# Fitting a nanobody to a RelE/ParE family toxin

How does a protein grip a helical surface where oily side chains sit among charged ones? It has to shield the nonpolar groups from water while leaving each charge either solvated or paired. That is the problem posed by this site on a type II toxin-antitoxin RelE/ParE family toxin from Bacteroidota.

Target sequence: MYKVVMLISAKHDIREAALWYNLQKKELGKKFALKVRQKINLIRKNPYSYTTRYDEVKTAVLDVFPFMIHYKVDEFDKLITIYAVLHTSHNPDMPKQRG

Starting nanobody: QVQLVETGGGLVQAGGSLRLSCVASGGLRGVPAAGWFRQAPGKERDFVAGIIIRTGRTYYQDSVKGRFTISRDNAKNTVYLQMNSLKPEDTAVYYCKALEEIPGREGDEKDVWGRGTLVTVSS

Predicted structure:
């Protein structure tokens, strides 16, 4: 089973989006956070099943919400790094700038 | 306990401008996000604009982009909505909303609403 590490910037992405959803409707931010956790778990089970821009960065779209998770897989260390959780309309090169 | 009071509504001609203010008694320190909603007669209350208080990041419904600007002044505990190029379809009661942190329950917020201020845009 792959280990998951989330960058602080990705945690901030999730918090900000959850606040936006809670502002619109009570409990919607918790639903968003749940969908993020569920997608990360699916990524852990099959990390190569999602779209790759280049071998290093993969993206997985959330159910229900127009957001995607940007991540890399280190197969040698069995490590998944979550770099960003961004609205699907964001520039796809942004996660590379985070590291 | 945060309480919200909206001011600045009134009657204005199409093409005109108004500035709404939402004063948060008790302050904005425990308010991670705030926004404006509006309700036209016979319609549901709809999102207009929102702001993340700490970062200042803003978000707008498509129909008001470029015409409305949300902002905040943390020193005055006030959230603003600048409304320019007003149209008759902007006629509504405008409500301020804040998310207030619940002490001891991290990541949980409660909704706080103002009483609303009427904006009427005549053609």

Numbering is sequential along each chain, with no antibody scheme. At the outset, the nanobody covers target L19, W20 and L23 and forms salt bridges with target R15, E16 and K30. Structures and outcomes alike are computed rather than measured, with each effect judged by comparing predicted interfaces. Every round builds on the best design so far, called the working design.

## 1. I52L/Y59L

What happens when I52L/Y59L puts two leucines into CDR2? Computed binding goes up, and this becomes the working design. Binder I52 rests against target L19, whereas L52 also reaches target E16 and W20. Binder L59 keeps the tyrosine's contact with W20. Broader packing plausibly explains the gain, though either change could be responsible.

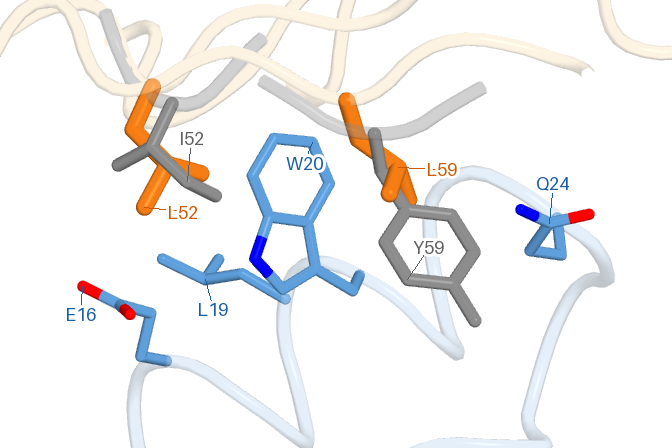
I52L/Y59L with target E16, L19, W20 and Q24, showing old side chains in gray, new ones in orange and target residues in blue. Only one of the repeated predictions is pictured each time, with dashes for its possible hydrogen bonds; some don't hold up in repeat predictions, and the text doesn't count them.

## 2. A34Y/G35Y

How does CDR1 respond to A34Y/G35Y? The modelled interaction gets far weaker, and the changes are dropped. Both original residues only graze target L23, and with tyrosines the nanobody cannot be placed reliably. The rings may need more room than exists here.

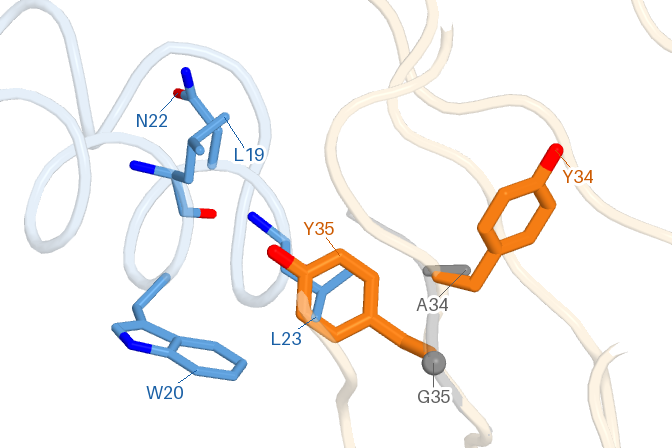
A34Y/G35Y laid onto the earlier pose, with target L19, W20, N22 and L23.

## 3. P32D/L52F

What about a charge in CDR1 and a ring in CDR2, P32D/L52F? Computed binding falls sharply, so neither stays. Binder D32 keeps proline's contact with target L19 and adds a salt bridge to target R15, but F52 loses leucine's contact with target W20. The pose shifts, and binder T55 gains a hydrogen bond to target E16. The new polar contacts apparently cannot make up for the altered fit.

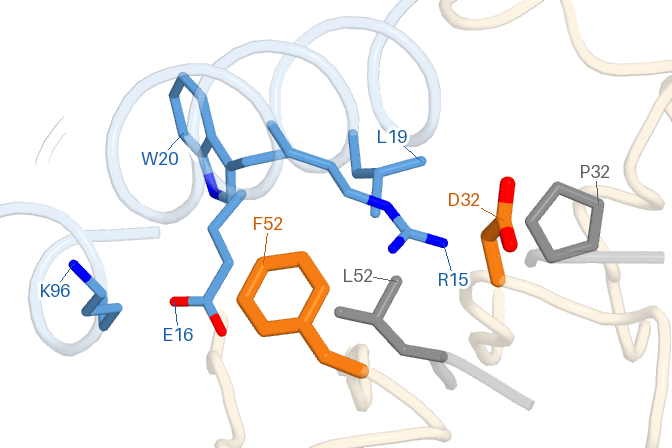
P32D/L52F with target R15, E16, L19 and W20.

## 4. L59F/K97P

Where does L59F/K97P, spanning CDR2 and CDR3, lead? This variant is expected to be a much weaker binder and is set aside. In the working design, L59 lies against target W20, while K97 touches target L23 and hydrogen-bonds to the backbone of N22 and L23. The variant has no dependable pose to inspect, but proline cannot donate those bonds, which may contribute.

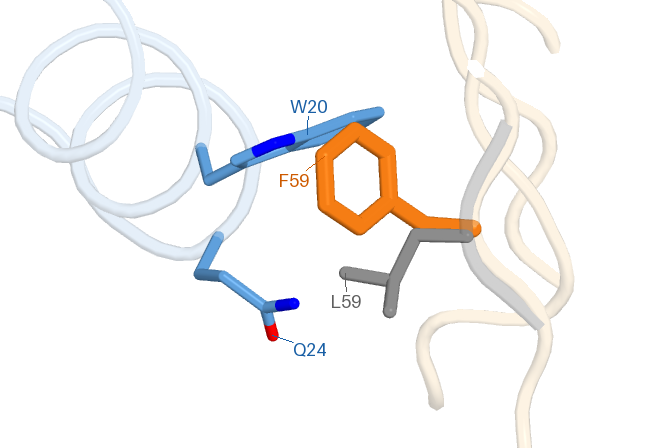
L59F laid onto the earlier pose, with target W20 and Q24.

## 5. R57S/E100L

What if R57S/E100L removes a charge from both CDR2 and CDR3? Computed binding holds about level, and the working design stands. Binder R57 gives up its packing and salt bridge with target E16, leaving a serine that just brushes target W20. Position 100 has no lasting contact either way. The bridge seems dispensable, unless the changes offset each other.

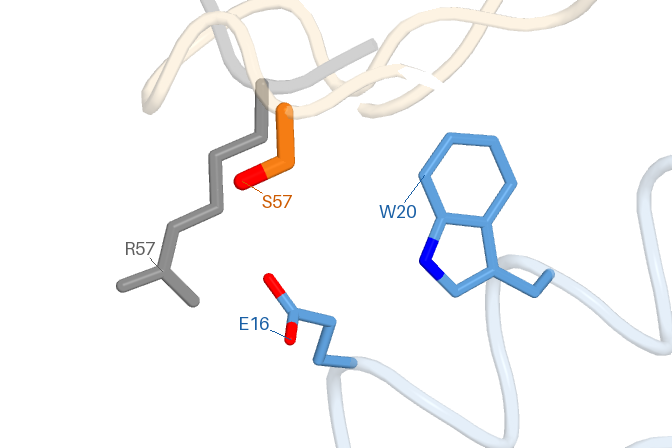
R57S with target E16 and W20.

## 6. G35P/E101Q

How does G35P/E101Q, in CDR1 and CDR3, fare? The modelled interaction weakens greatly, and both changes are discarded. Binder P35 presses on target L23, which glycine only skims. Binder A33, F47 and L52 also gain contact with L23, while K97 and L99 lose it. Meanwhile, Q101 forfeits glutamate's salt bridge to target R15. Either the rearrangement or the lost charge could be costly.

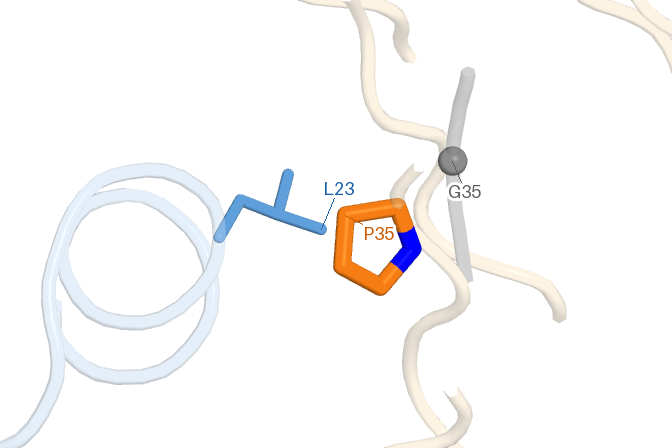
G35P with target L23.

## 7. L52Y/L59H

What do polar rings do in CDR2, as in L52Y/L59H? Computed binding goes down, so the leucines remain. Binder Y52 keeps contact with target E16 and L19 and hydrogen-bonds to the E16 backbone, but lets go of target W20, which H59 still meets. Although binder F47 and L99 gain packing, a branched side chain at 52 may fit this helix better than a flat one.

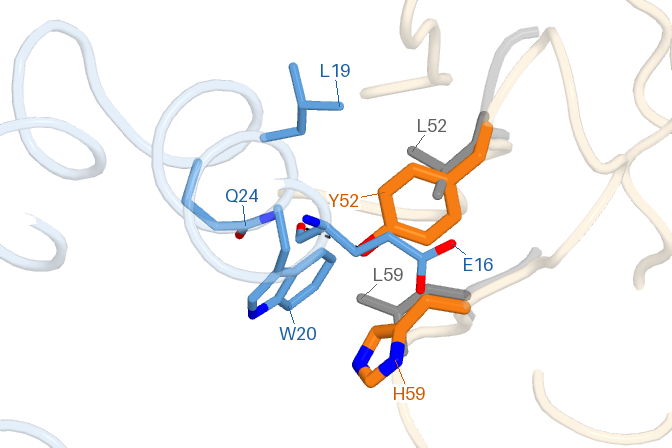
L52Y/L59H with target E16, L19, W20 and Q24.

## 8. P32K/L99F

What follows from larger side chains in CDR1 and CDR3, P32K/L99F? A far weaker binder is expected, and the working design is kept. Binder P32 normally meets target L19, and L99 meets target N22 and L23. The variant's placement is uncertain, so crowding, or repulsion between lysine and target R15, is only conjecture.

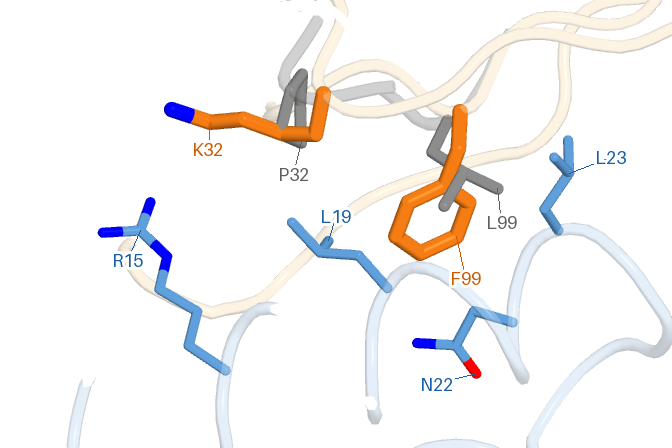
P32K/L99F with target R15, L19, N22 and L23.

## 9. D108P/D111F

What comes of replacing two CDR3 aspartates through D108P/D111F? The modelled interaction gets weaker, and neither change is kept. Binder F111 settles against target N22 and K26, which aspartate hardly reaches, but P108 loses the salt bridge to target K30. The added packing may not repay the lost pairing or a stiffer loop.

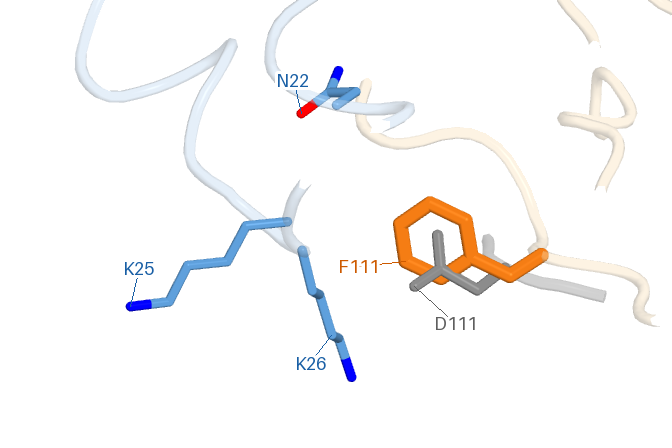
D111F with target N22, K25 and K26.

## 10. G50S/K97T

How about small hydroxyl groups in CDR2 and CDR3, G50S/K97T? Computed binding drops steeply, and the pair is rejected. Binder G50 sits at the edge of contact with target W20 and L23, and K97 bonds to the target backbone. No trustworthy pose emerges for the variant. Threonine is probably too short to replace lysine, and serine may crowd the interface.

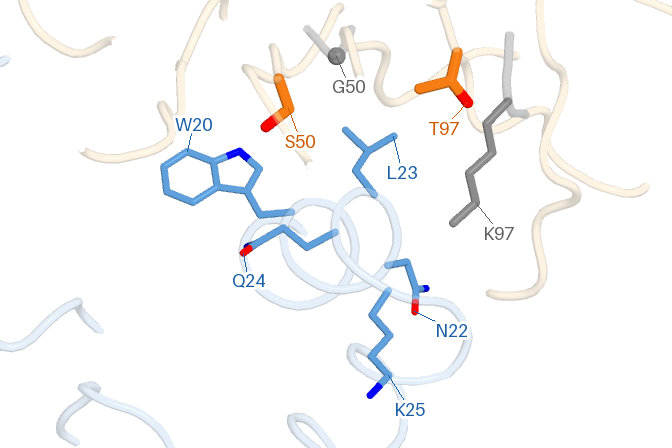
G50S/K97T with target W20, N22, L23, Q24 and K25.

## 11. R57L/R105T

What happens when R57L/R105T takes arginines out of CDR2 and CDR3? The result is expected to be a weaker binder, so both arginines stay. Binder position 57 trades its salt bridge with target E16 for contact with target W20, while R105T removes a positive charge near target K30. That relief ought to help, and round 5 tolerates losing the bridge, so the contacts leave this result unexplained.

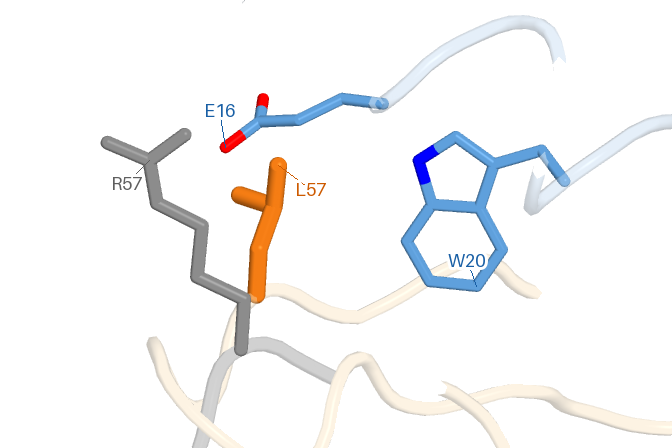
R57L with target E16 and W20.

## 12. R57K/L59A

And R57K/L59A, both in CDR2? The modelled interaction is essentially unchanged, and the pair is not adopted. Binder K57 preserves the packing and salt bridge with target E16, and A59 still touches target W20. Position 59 does not appear to need leucine's bulk.

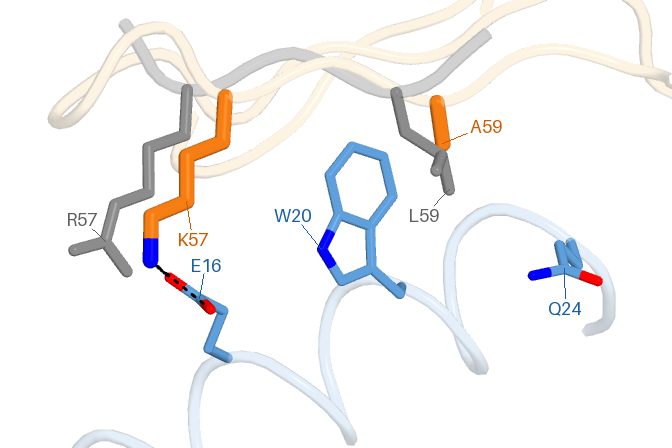
R57K/L59A with target E16, W20 and Q24.

## 13. P32A/L59R

What does P32A/L59R do across CDR1 and CDR2? The modelled interaction gets stronger, and both changes enter the working design. Binder A32 meets target L19 as proline does, and R59 takes over leucine's contact with target W20. These unchanged partners do not explain the gain. Arginine can interact favorably with a tryptophan ring, and alanine may relax the loop, but neither idea is tested alone.

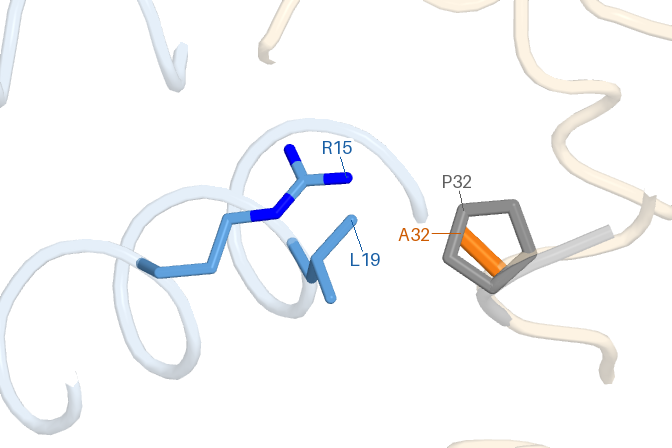
P32A with target R15 and L19.

## 14. I51G/R59Y

What if CDR2 receives a glycine and its original tyrosine, I51G/R59Y? Computed binding declines, and the working design stays. Binder position 51 swaps a faint contact with target W20 for one with target L23. Y59 meets W20 as arginine does, but binder L52 no longer does. Either change might disturb that neighboring packing.

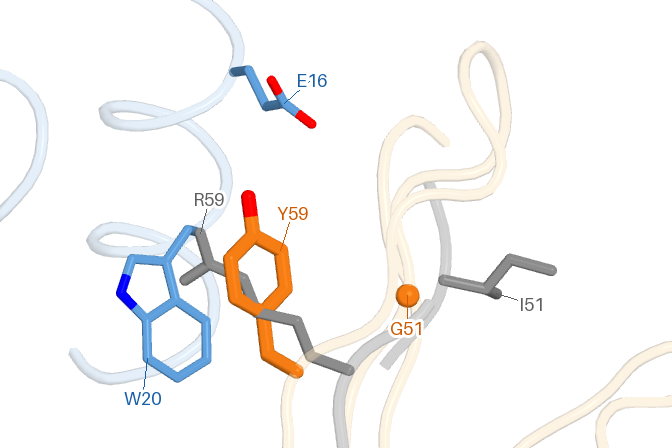
I51G/R59Y with target E16 and W20.

## 15. R59Y/D108E

How does that tyrosine fare with a longer CDR3 acid, in R59Y/D108E? A weaker binder is expected, and neither change carries forward. Binder E108 scarcely reaches target K30, aspartate's salt-bridge partner. Y59 stays against target W20, but binder L52 loses its packing with target L19 and W20, as does R57 with target E16. Both loops appear to loosen.

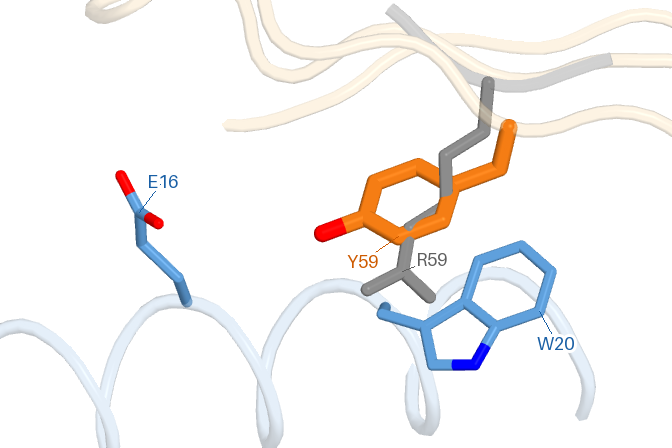
R59Y with target E16 and W20.

## 16. L52H/G107D

What results from making CDR2 and CDR3 more polar with L52H/G107D? Computed binding goes down, and the pair is left behind. Binder D107 forms a salt bridge with target R15, which glycine only grazes. However, H52 merely skims target E16, L19 and W20, and binder R57 loses its packing against E16. Leucine's nonpolar fit seems worth more than the new bridge.

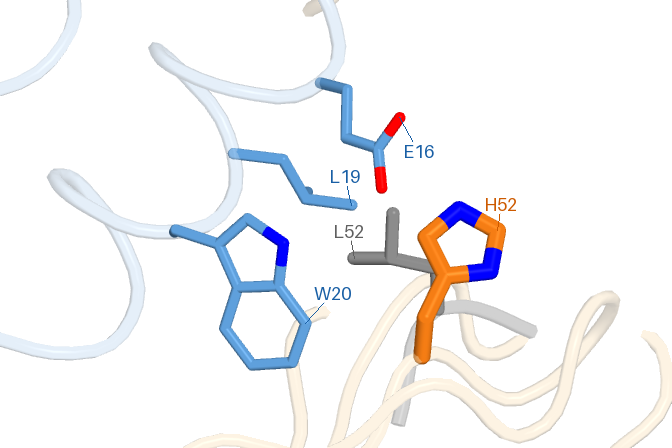
L52H with target E16, L19 and W20.

## 17. R59Y/E109I

What about pairing the tyrosine with a nonpolar CDR3 residue, R59Y/E109I? The modelled interaction becomes much weaker, so the working design holds. Binder E109 pairs with target R15, hydrogen-bonds to target N22 and leans on target L19, while isoleucine only brushes L19. Binder D108 also loses its bridge to target K30, and R57 its packing on target E16. Once again Y59 touches target W20 while L52 loses it, suggesting that the tyrosine interferes with the leucine.

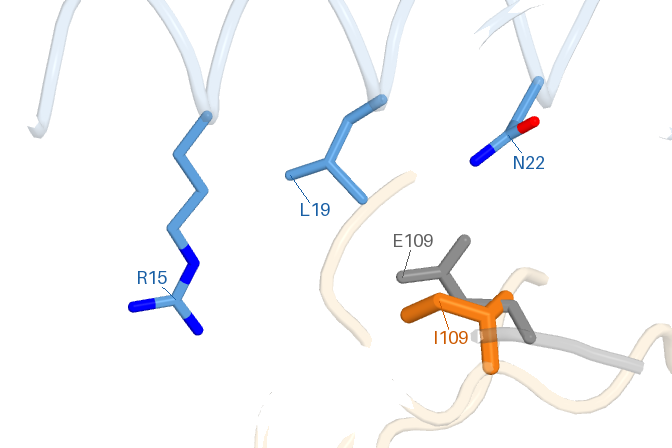
E109I with target R15, L19 and N22.

## 18. G107Y/E109Q

What do a ring and an amide do in CDR3, as G107Y/E109Q? Computed binding rises, and this becomes the working design. Where binder G107 makes only glancing contact, Y107 lies against target I14, A18, K30 and A33 and forms a backbone hydrogen bond with target N22. Binder Q109 keeps the hydrogen bond to N22 but gives up target R15 and L19, while binder E106 gains a backbone hydrogen bond with R15. The newly covered surface plausibly outweighs the lost salt bridge, though the changes are not tested separately.

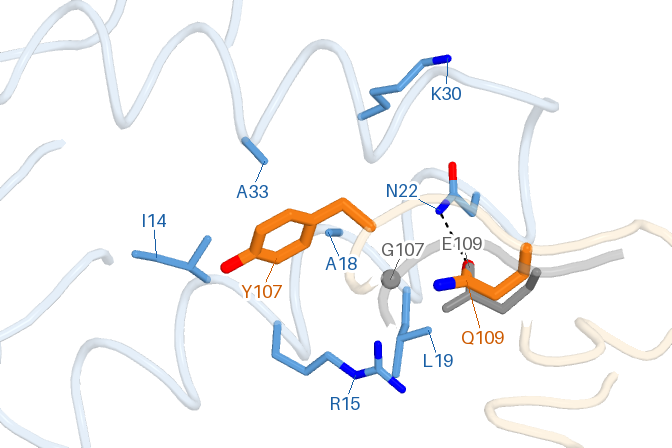
G107Y/E109Q with target I14, R15, A18, L19, N22, K30 and A33.

## What does this target want from a binder?

The best design comes from round 18 and carries P32A/I52L/Y59R/G107Y/E109Q. It is expected to be a far stronger binder than the starting nanobody, and its interface is predicted with confidence.

Final sequence: QVQLVETGGGLVQAGGSLRLSCVASGGLRGVAAAGWFRQAPGKERDFVAGILIRTGRTRYQDSVKGRFTISRDNAKNTVYLQMNSLKPEDTAVYYCKALEEIPGREYDQKDVWGRGTLVTVSS

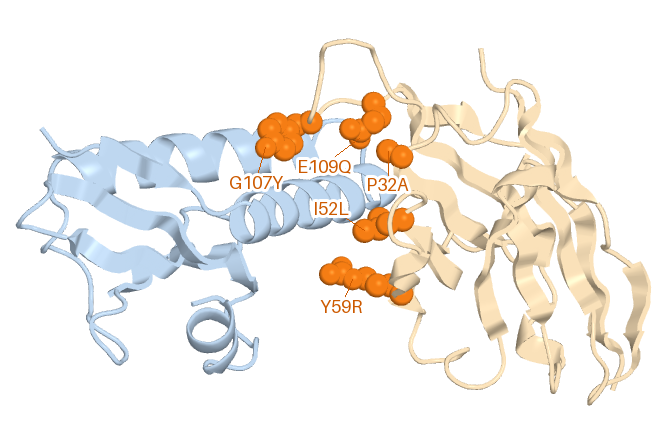
The whole final complex, with the target pale blue, the binder pale orange and side chains that differ from the start as orange spheres.

At the center, the predictions favor close nonpolar cover for target L19, W20 and L23. Binder leucines at 52 and 99 supply it, along with a small alanine at 32, framework F37 against target L23 and an arginine at 59 against target W20. At 97, the long lysine both touches target L23 and donates a hydrogen bond to its backbone.

At the edges, they favor tyrosine at binder position 107, covering the patch around target I14, A18 and A33, together with a side chain at 109 that can hydrogen-bond to target N22. Binder R57, E101 and D108 face the opposite charges of target E16, R15 and K30, although not every salt bridge appears essential.

The predictions disfavor variants with aromatic rings at binder positions 52 or 59, added bulk at 34, 35 or 50, a charge at 32, or replacements for K97 or D108. Because all changes come in pairs, these are patterns rather than isolated effects. They suggest preserving the central packing first, since neither round that adds a salt bridge to target R15 while disturbing that packing improves computed binding.